Researcher: The target is a TlpA family protein disulfide reductase from a Verrucomicrobiota bacterium: MQLLFMKTTLRWLLPISAAALTGLVIASTTKNSERPDRGSPPTQAPPWEMRDVEGKLLKSPDLKGKVVILDFWATWCGPCRLEIPDLVKLHKQYRSQGLVVIGASLDDGSAVVKSFMKQFNIGYPVAMADEKIQRAFGGIEAIPTTYIIDREGGIVHKHVGYTDRAQFEREIRPLLKP

The starting antibody Fv, numbered sequentially along each chain, is: VH: EVQLQESGPSLVKPSQTLSLTCSVTGDSVRRGFRSWIRKFPGNKLEYMGYINPYGRTKYHPSLKSRISITRDTSKNQYYLQLNSVTTEDTATYYCASDDEEVWGAGTTVTVSS VL: DIVLTQSPATLSVTPGDSVSLSCRASQSVGHQLHWYQQKSHESPRLLIKYYKHLNSGIPSRFSGSGSGTDFTLSINSVETEDFGMYFCQQFSGSSNTFGGGTKLEIK

The two are predicted to dock like this:
């Protein structure tokens, strides 16, 4: 099985035709700018709140100053399960440098998530992702979906599907330096 | 141990509907992704589509207008329905689950008048 | 659709040889690639998942490497039971396709 599709029924067979016909494409006319590759400031992650599996409130403003790996997942998701040991290791290795890993579970109830966390020795926070946070992030159409968020709350990377430890590490290390 | 077994007709006439059943043992049909894959003469494999734990489906673009994947949790089965078949649909059909870690034995379907 | 090109189409070897099978994608598939073995009259058998992870019960002489567009299945010291067809499968984004296969046969 490939990417796991959850709440939204977005069809991956999206026809290419509709977007190409809009007059909005006119805005793509070239402008002579002096260094077009100087990256824009990262898009800011939307504000969110979630309750963890024990009922404790997690709020995105409280994470300012931390590098965050926000992982949308579920206990039945094969590629999610394959990533989790690496996320556990990254959390342990980089926590003292300001990394926070947060699991946002799309499971229907917290009991199965708690059992899974014990089985997989998940030591990072895991919370229940409701429809509100999923809509805030534009709809979660496949899992795992993982956001890398810098200390200022900017989304620097987004991954849809399995991503290995080496890739996550390459992305977070530059963000962790003081 | 999860096991999958396909069942259904071995011969279907053109323009008819092909209906196959996958019987699941050792796990609930609701757990994980349940898919259908077919192998054409000449060893070409095609991923046809899946049904996920919440009952949502996704289909190969070329099949979208004529394919349906459904399930029945009380029988622990899931199904393939392919409408308006032609001789080009002659293939061995497999059901598979959970990142295609488990495959059924396959059932060969010939579409011929 | 993302095309997977497997090469060579046929690879003739003697038991004990070490071999590498190639799968090239027409565009990046990230890490979303599986390898299968299929012997005559059998179902495909998943060998390697997510480009490098050995599936449970698969001998350690099998390994996978690569990423993006270029992937390799390696068999260290081929055994007689290893002869058969090998397929790669990608499932990046909304695309899900298989390669045309490589036949591994005895020389």
């Amino acid at each position: 099985m490939q990417l796991l599709f959850m709440k939204t029924t977005l069809r991956w067979l999206l026809p290419i035709s509709a977007a190409a016909l809009t007059g909005l494409v006119i805005a793509s006319t070239t402008k002579n700018s002096e260094r077009p590759d100087r990256g824009s400031p990262p898009t800011q992650a939307p504000p969110w709140e979630m309750r963890d599996v024990e009922g404790k409130l997690l709020k995105s403003p409280d994470l300012k100053g931390k590098v965050v790996i926000l992982d949308f997942w579920a206990t039945w998701c094969g590629p999610c399960r394959l990533e989790i040991p690496d996320l556990v290791k990254l959390h342990k290795q980089y926590r003292s440098q300001g990394l926070v890993v947060i699991g946002a579970s799309l499971d229907d109830g917290s009991a199965v998530v708690k059992s899974f966390m014990k089985q997989f020795n998940i030591g990072y926070p895991v919370a229940m992702a409701d429809e509100k946070i999923q809509r805030a992030f534009g709809g979660i159409e496949a899992i795992p979906t993982t956001y890398i968020i810098d200390r200022e709350g900017g989304i620097v990377h987004k991954h849809v599907g399995y991503t290995d430890r080496a890739q996550f590490e390459r992305e977070i290390r530059p963000l962790l330096k003081p | 141990e999860v096991q999958l077994q396909e069942s259904g007709p071995s011969l279907v006439k053109p323009s008819q509907t092909l209906s196959l059943t996958c019987s699941v043992t050792g796990d609930s049909v609701r757990r994980g992704f349940r898919s259908w894959i077919r192998k054409f003469p000449g060893n070409k494999l095609e991923y046809m589509g899946y049904i996920n734990p919440y009952g949502r489906t996704k289909y190969h673009p070329s099949l979208k207008s004529r394919i349906s994947i459904t399930r029945d949790t009380s029988k622990n089965q899931y199904y393939l329905q392919l409408n308006s078949v032609t001789t080009e649909d002659t293939a061995t059909y497999y059901c598979a689950s959970d990142d295609e870690e488990v495959w059924g034995a396959g059932t060969t379907v010939t579409v011929s008048s | 659709d993302i095309v997977l090109t497997q090469s060579p189409a046929t690879l003739s070897v003697t038991p004990g040889d070490s071999v590498s099978l190639s799968c090239r994608a027409s565009q990046s598939v990230g890490h979303q690639l599986h390898w299968y073995q299929q012997k005559s009259h059998e179902s495909p058998r998943l060998l390697i998942k997510y480009y490098k992870h050995l599936n449970s019960g698969i001998p350690s002489r099998f390994s996978g490497s690569g990423s993006g567009t270029d992937f390799t299945l390696s068999i260290n010291s081929v055994e007689t039971e290893d002869f058969g067809m090998y397929f790669c499968q990608q499932f990046s984004g909304s695309s899900n396709t298989f390669g045309g296969g490589t036949k591994l046969e005895i020389k």

Modeller: Every structure and binding outcome here is a computer prediction, not a measurement.

Researcher: Would heavy Tyr50Pro/light Gly93Phe tighten or loosen the grip on the target?

Modeller: Loosen it, the model predicts. Heavy Tyr50 in CDR-H2 rests against target Met1 and Phe5, and proline loses both. Light Phe93 in CDR-L3 reaches target Leu10 and Trp12, where glycine only grazes Leu3, but the antibody binds in a different orientation. The parent sequence stays.

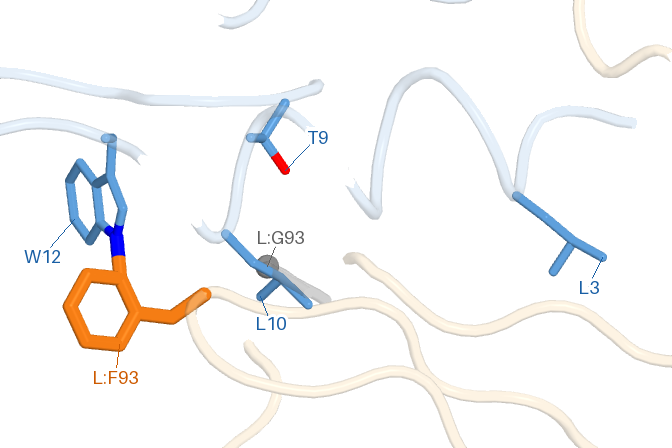
Light Gly93Phe near target Leu3, Leu10 and Trp12, with the old side chain gray, the new one orange and target residues blue. Only one of the repeated predictions is pictured each time, with dashes for its possible hydrogen bonds; the discussion ignores those that don't recur across predictions.

Researcher: Should I expect heavy Tyr54Gln/light His31Gly to leave binding intact, or change it?

Modeller: Expect a large change for the worse. In the parent, heavy Tyr54 lies against target Trp76, while light His31 in CDR-L1 contacts target Tyr162 and hydrogen-bonds to Asp164. The mutant has no reliable placement, perhaps because two separate footholds are altered together.

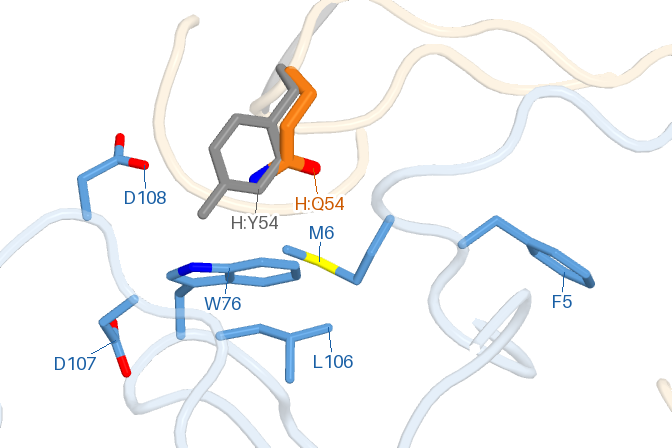
Heavy Tyr54Gln, overlaid on the parent's pose, near target Trp76 and Leu106.

Researcher: What happens to binding with heavy Tyr54Asn/light Phe91Leu?

Modeller: It probably improves, and this becomes the parent sequence. Heavy Asn54 gives up target Trp76, so that tyrosine appears dispensable. Light Leu91 in CDR-L3 meets target Leu4, where phenylalanine has no stable partner. That hydrophobic contact may help, but the antibody also moves, and neither mutation can be credited alone.

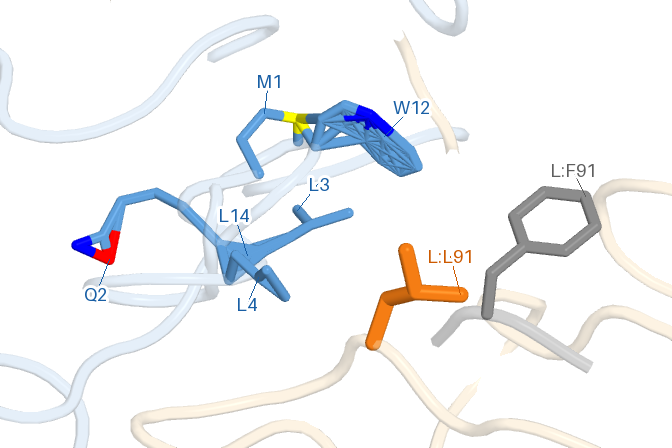
Light Phe91Leu near target Leu3 and Leu4.

Researcher: Is heavy Tyr50Phe/light Ser94Thr a stronger or weaker binder than the new parent sequence?

Modeller: Neither, it is predicted to be about on par. Removing the hydroxyl at heavy 50 comes with losing target Gln2 and Phe5, and light Thr94 loses serine's faint touch on target Leu4. Those contacts seem to matter little. The parent stays.

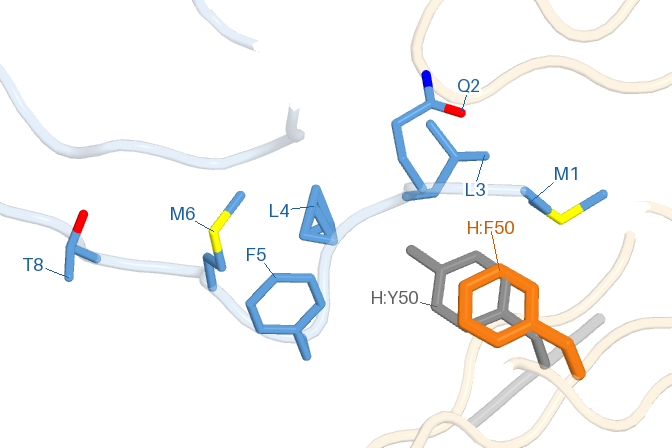
Heavy Tyr50Phe near target Gln2 and Phe5.

Researcher: Predict the outcome of heavy Pro53Ser/light Tyr50Met on complex formation.

Modeller: It is predicted to be strongly disfavoured, with no dependable binding position. In the parent, heavy Pro53 sits against target Trp76, and light Tyr50 in CDR-L2 spans target Pro79, Leu82 and Tyr162. Rigid rings plausibly fit these surfaces better than a small serine or flexible methionine, though either replacement could be responsible.

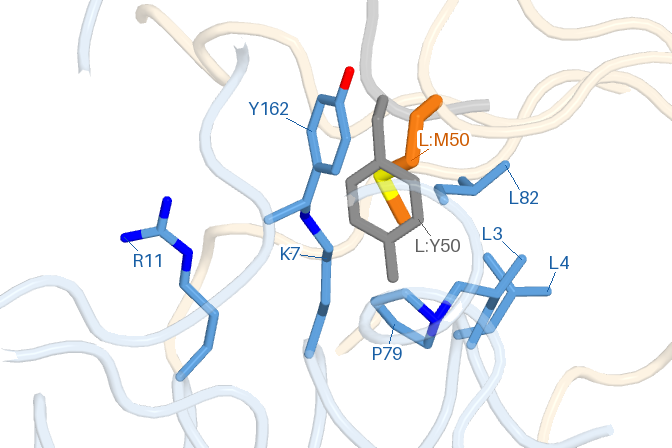
Light Tyr50Met near target Pro79, Leu82 and Tyr162.

Researcher: Is heavy Tyr50Asp/light Ser94Lys bad news for binding?

Modeller: No, neither good nor bad in the prediction. Heavy Asp50 drops target Gln2 and Phe5, and light Lys94 brushes target Leu21 and Thr22 instead of Leu4. Neither new charge finds a salt bridge, and the parent stays.

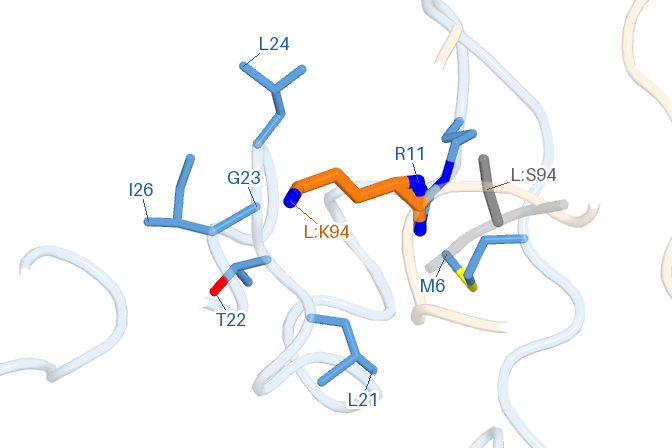
Light Ser94Lys near target Leu21 and Thr22.

Researcher: Would heavy Tyr50Thr/Asn52Arg tighten or loosen the grip?

Modeller: Neither, likely. Heavy Thr50 again gives up target Gln2 and Phe5. Where heavy Asn52 has no lasting contact, the longer arginine reaches target Glu141 and hydrogen-bonds to its backbone. This comes with a different binding orientation and no net gain, so the parent stays.

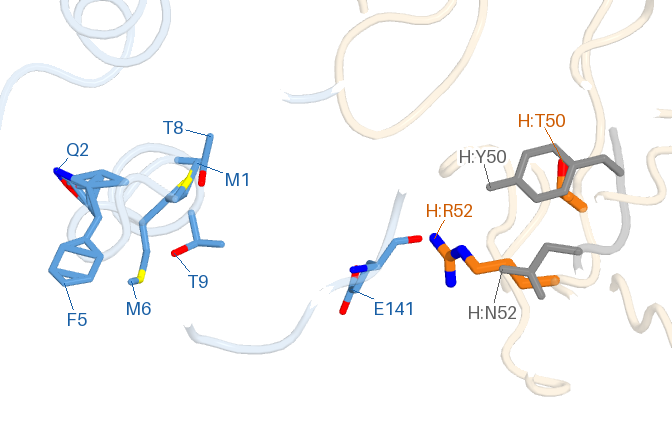
Heavy Tyr50Thr/Asn52Arg near target Gln2, Phe5 and Glu141.

Researcher: Should I expect heavy Lys58Phe/light Lys49Met to leave binding intact?

Modeller: No, it is predicted to get much worse. Heavy Lys58 in CDR-H2 lies along target Phe5, whereas phenylalanine meets target Glu141 in a reoriented complex. Light framework Lys49 only skims target Leu82, and methionine loses that. Removing two positive charges might matter, but the contacts don't explain so large a drop.

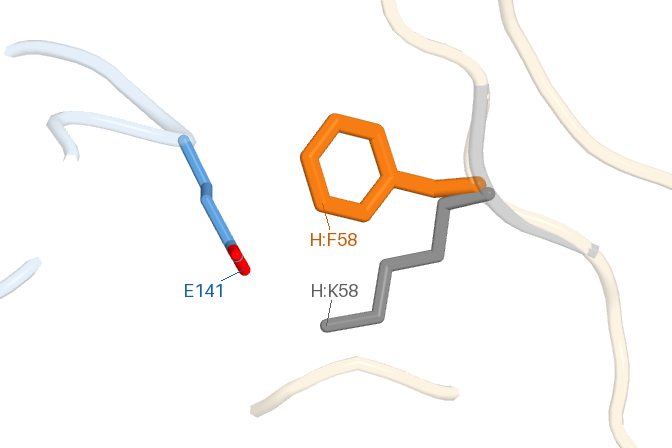
Heavy Lys58Phe near target Glu141, with the parent overlaid on the mutant's pose.

Researcher: What happens with heavy Tyr50Phe/Lys58Ile?

Modeller: Binding probably deteriorates sharply. Heavy Phe50 keeps target Phe5 but loses Gln2, heavy Ile58 retains only a marginal contact with Phe5, and light Leu91 picks up target Met1. Since heavy Tyr50Phe is tolerated in an earlier pairing, suspicion falls on losing Lys58, though the chemical reason is unclear.

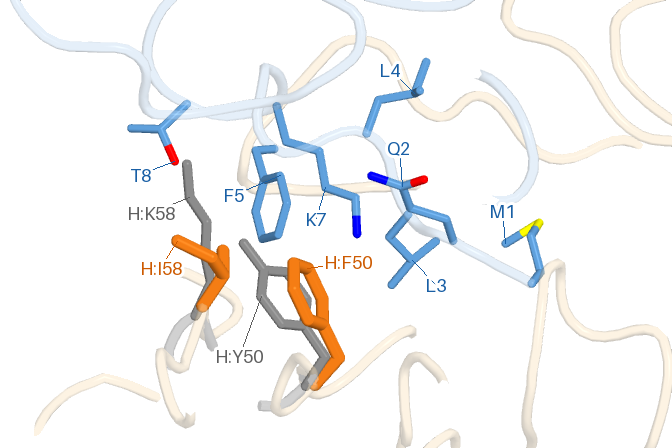
Heavy Tyr50Phe/Lys58Ile near target Gln2 and Phe5.

Researcher: Is heavy Phe33Leu/light His31Leu stronger or weaker than the parent sequence?

Modeller: Stronger, by prediction, and it becomes the parent. Heavy Leu33 in CDR-H1 keeps target Trp76 and releases Met1. Light Leu31 stays against target Tyr162 and Asp164 without histidine's hydrogen bond, so bulk may count for more there than polarity. As the antibody resettles, heavy Asn52 reaches target Trp76 and heavy Asn54 hydrogen-bonds to the target Leu106 backbone, which may contribute.

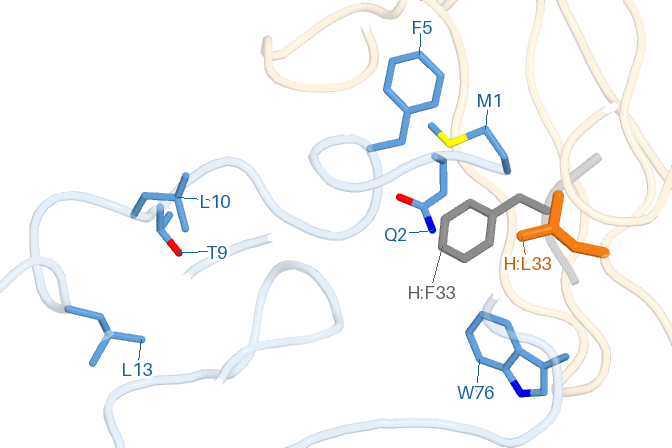
Heavy Phe33Leu near target Met1 and Trp76.

Researcher: Predict the effect of heavy Leu33Gln/light Ser94Phe on complex formation.

Modeller: It is predicted to be essentially unaffected. Polar heavy Gln33 only grazes target Trp76, light Phe94 loses serine's slight contact with target Phe5, and heavy Asn54's bond to target Leu106 disappears. Close packing at heavy 33 seems optional. The parent stays.

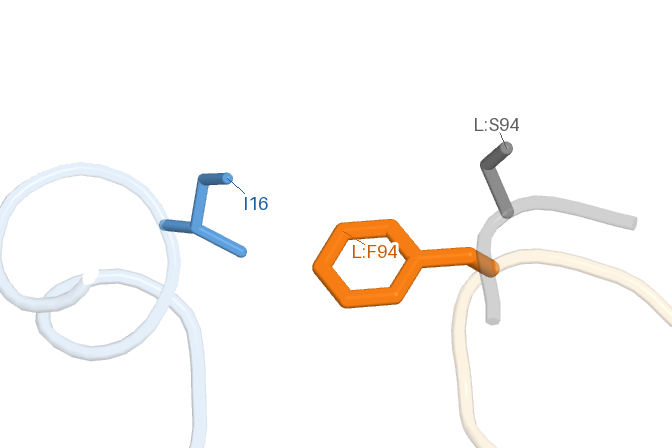
Light Ser94Phe near target Ile16, with the parent overlaid on the mutant's pose.

Researcher: Is heavy Leu33His/Asp99Gly bad news?

Modeller: Neither good nor bad, the model suggests, so the parent stays. Heavy His33 leaves target Trp76. Heavy Asp99 in CDR-H3 contacts target Met1, hydrogen-bonds to the Gly78 backbone and forms a salt bridge with Arg81, and glycine loses all of this. Heavy Asn54's bond also goes. The contacts don't explain why so little changes.

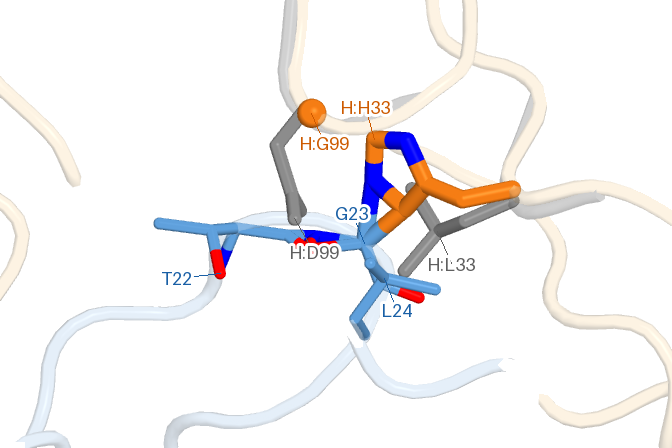
Heavy Leu33His/Asp99Gly near target Thr22, Gly23 and Leu24, with the parent overlaid on the mutant's pose.

Researcher: Would heavy Leu33Ser/heavy Tyr50Arg/light Tyr50Gly tighten or loosen the grip?

Modeller: Loosen it greatly, with no credible complex predicted. In the parent, heavy Leu33 contacts target Trp76 and heavy Tyr50 hardly reaches target Met1, and both positions tolerate other replacements. Light Tyr50 is the likelier culprit, since glycine leaves no side chain to cover target Pro79, Leu82 and Tyr162.

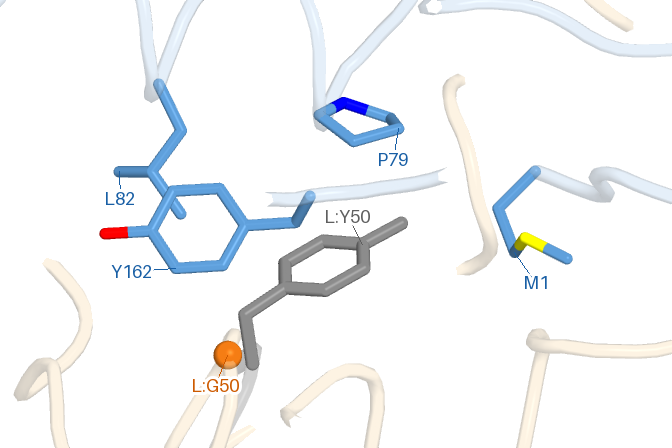
Light Tyr50Gly, overlaid on the parent's pose, near target Pro79, Leu82 and Tyr162.

Researcher: Should I expect heavy Leu33Gln/heavy Asn52Thr/light Asn96Tyr to change binding?

Modeller: Yes, expect a change for the better, making this the parent sequence. Heavy Gln33 loosens contact with target Trp76, while heavy Thr52 maintains it as asparagine does. Light Tyr96 in CDR-L3 loses a faint touch on target Met1, and light Gln32 stops leaning on target Tyr162. Heavy Arg56 gains a hydrogen bond to the target Ile140 backbone, so the benefit may be indirect.

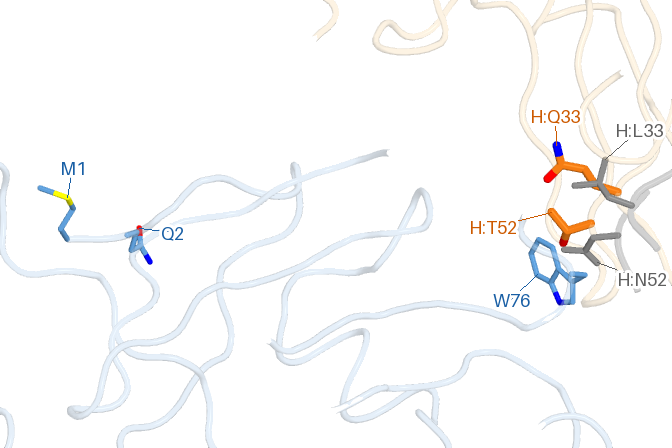
Heavy Leu33Gln/Asn52Thr near target Trp76.

Researcher: What happens with heavy Arg30Tyr/light Tyr51Ser?

Modeller: Binding probably improves, and both mutations are kept. Heavy Arg30 in CDR-H1 has a salt bridge to target Asp108. Tyrosine instead nestles against target Thr75, Arg81 and Phe116 and hydrogen-bonds to Gln119. Light Ser51 loses tyrosine's hydrogen bond to target Asp164, while light Gln32 regains target Tyr162. A ring with a polar tip plausibly suits that mixed patch, though the two mutations aren't separated.

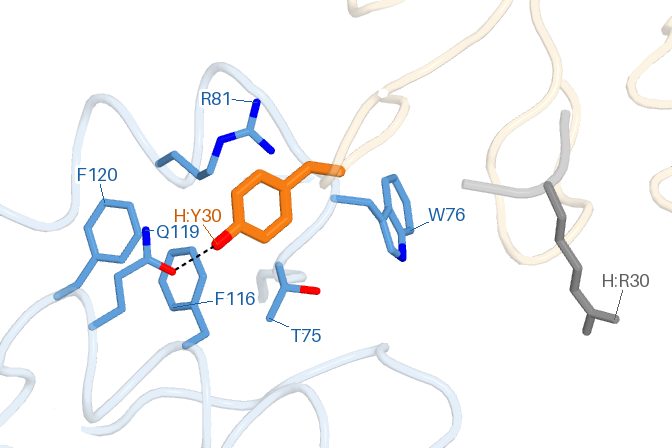
Heavy Arg30Tyr near target Thr75, Arg81, Phe116 and Gln119, with the parent overlaid on the mutant's pose.

Researcher: Which design is best overall?

Modeller: That one, with a confidently modelled interface and far better predicted binding than the start. It carries heavy Arg30Tyr/Phe33Gln/Asn52Thr/Tyr54Asn and light His31Leu/Tyr51Ser/Phe91Leu/Asn96Tyr: VH: EVQLQESGPSLVKPSQTLSLTCSVTGDSVYRGQRSWIRKFPGNKLEYMGYITPNGRTKYHPSLKSRISITRDTSKNQYYLQLNSVTTEDTATYYCASDDEEVWGAGTTVTVSS VL: DIVLTQSPATLSVTPGDSVSLSCRASQSVGLQLHWYQQKSHESPRLLIKYSKHLNSGIPSRFSGSGSGTDFTLSINSVETEDFGMYFCQQLSGSSYTFGGGTKLEIK

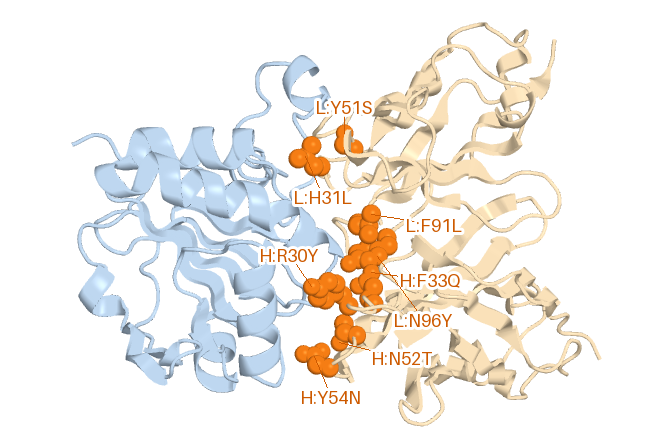
The final complex, with the target pale blue, the antibody pale orange and side chains that differ from the start as orange spheres.

Researcher: What does this target want from a binder?

Modeller: On the light chain, the predictions favour an aromatic Tyr50 across target Pro79, Leu82 and Tyr162. Around target Tyr162 and Asp164, they favour Leu31 for packing, Gln32 and His53 for hydrogen bonds to the tyrosine, and Lys52 for a salt bridge to the aspartate.

On the heavy chain, they favour compact Thr52, Pro53 and Asn54 against target Trp76, a tyrosine at 30 reaching target Phe116 and Gln119, and Arg56 donating hydrogen bonds to target Gln134 and the Ile140 backbone. Heavy 33, 50 and 99 and light 94 look more forgiving.

They argue against replacing light Tyr50 or heavy Lys58 and, less certainly, against serine at heavy 53 or glycine at light 31, all inferred from combined mutations. Contacts with the target's first few residues come and go, and look like a poor foundation for a design.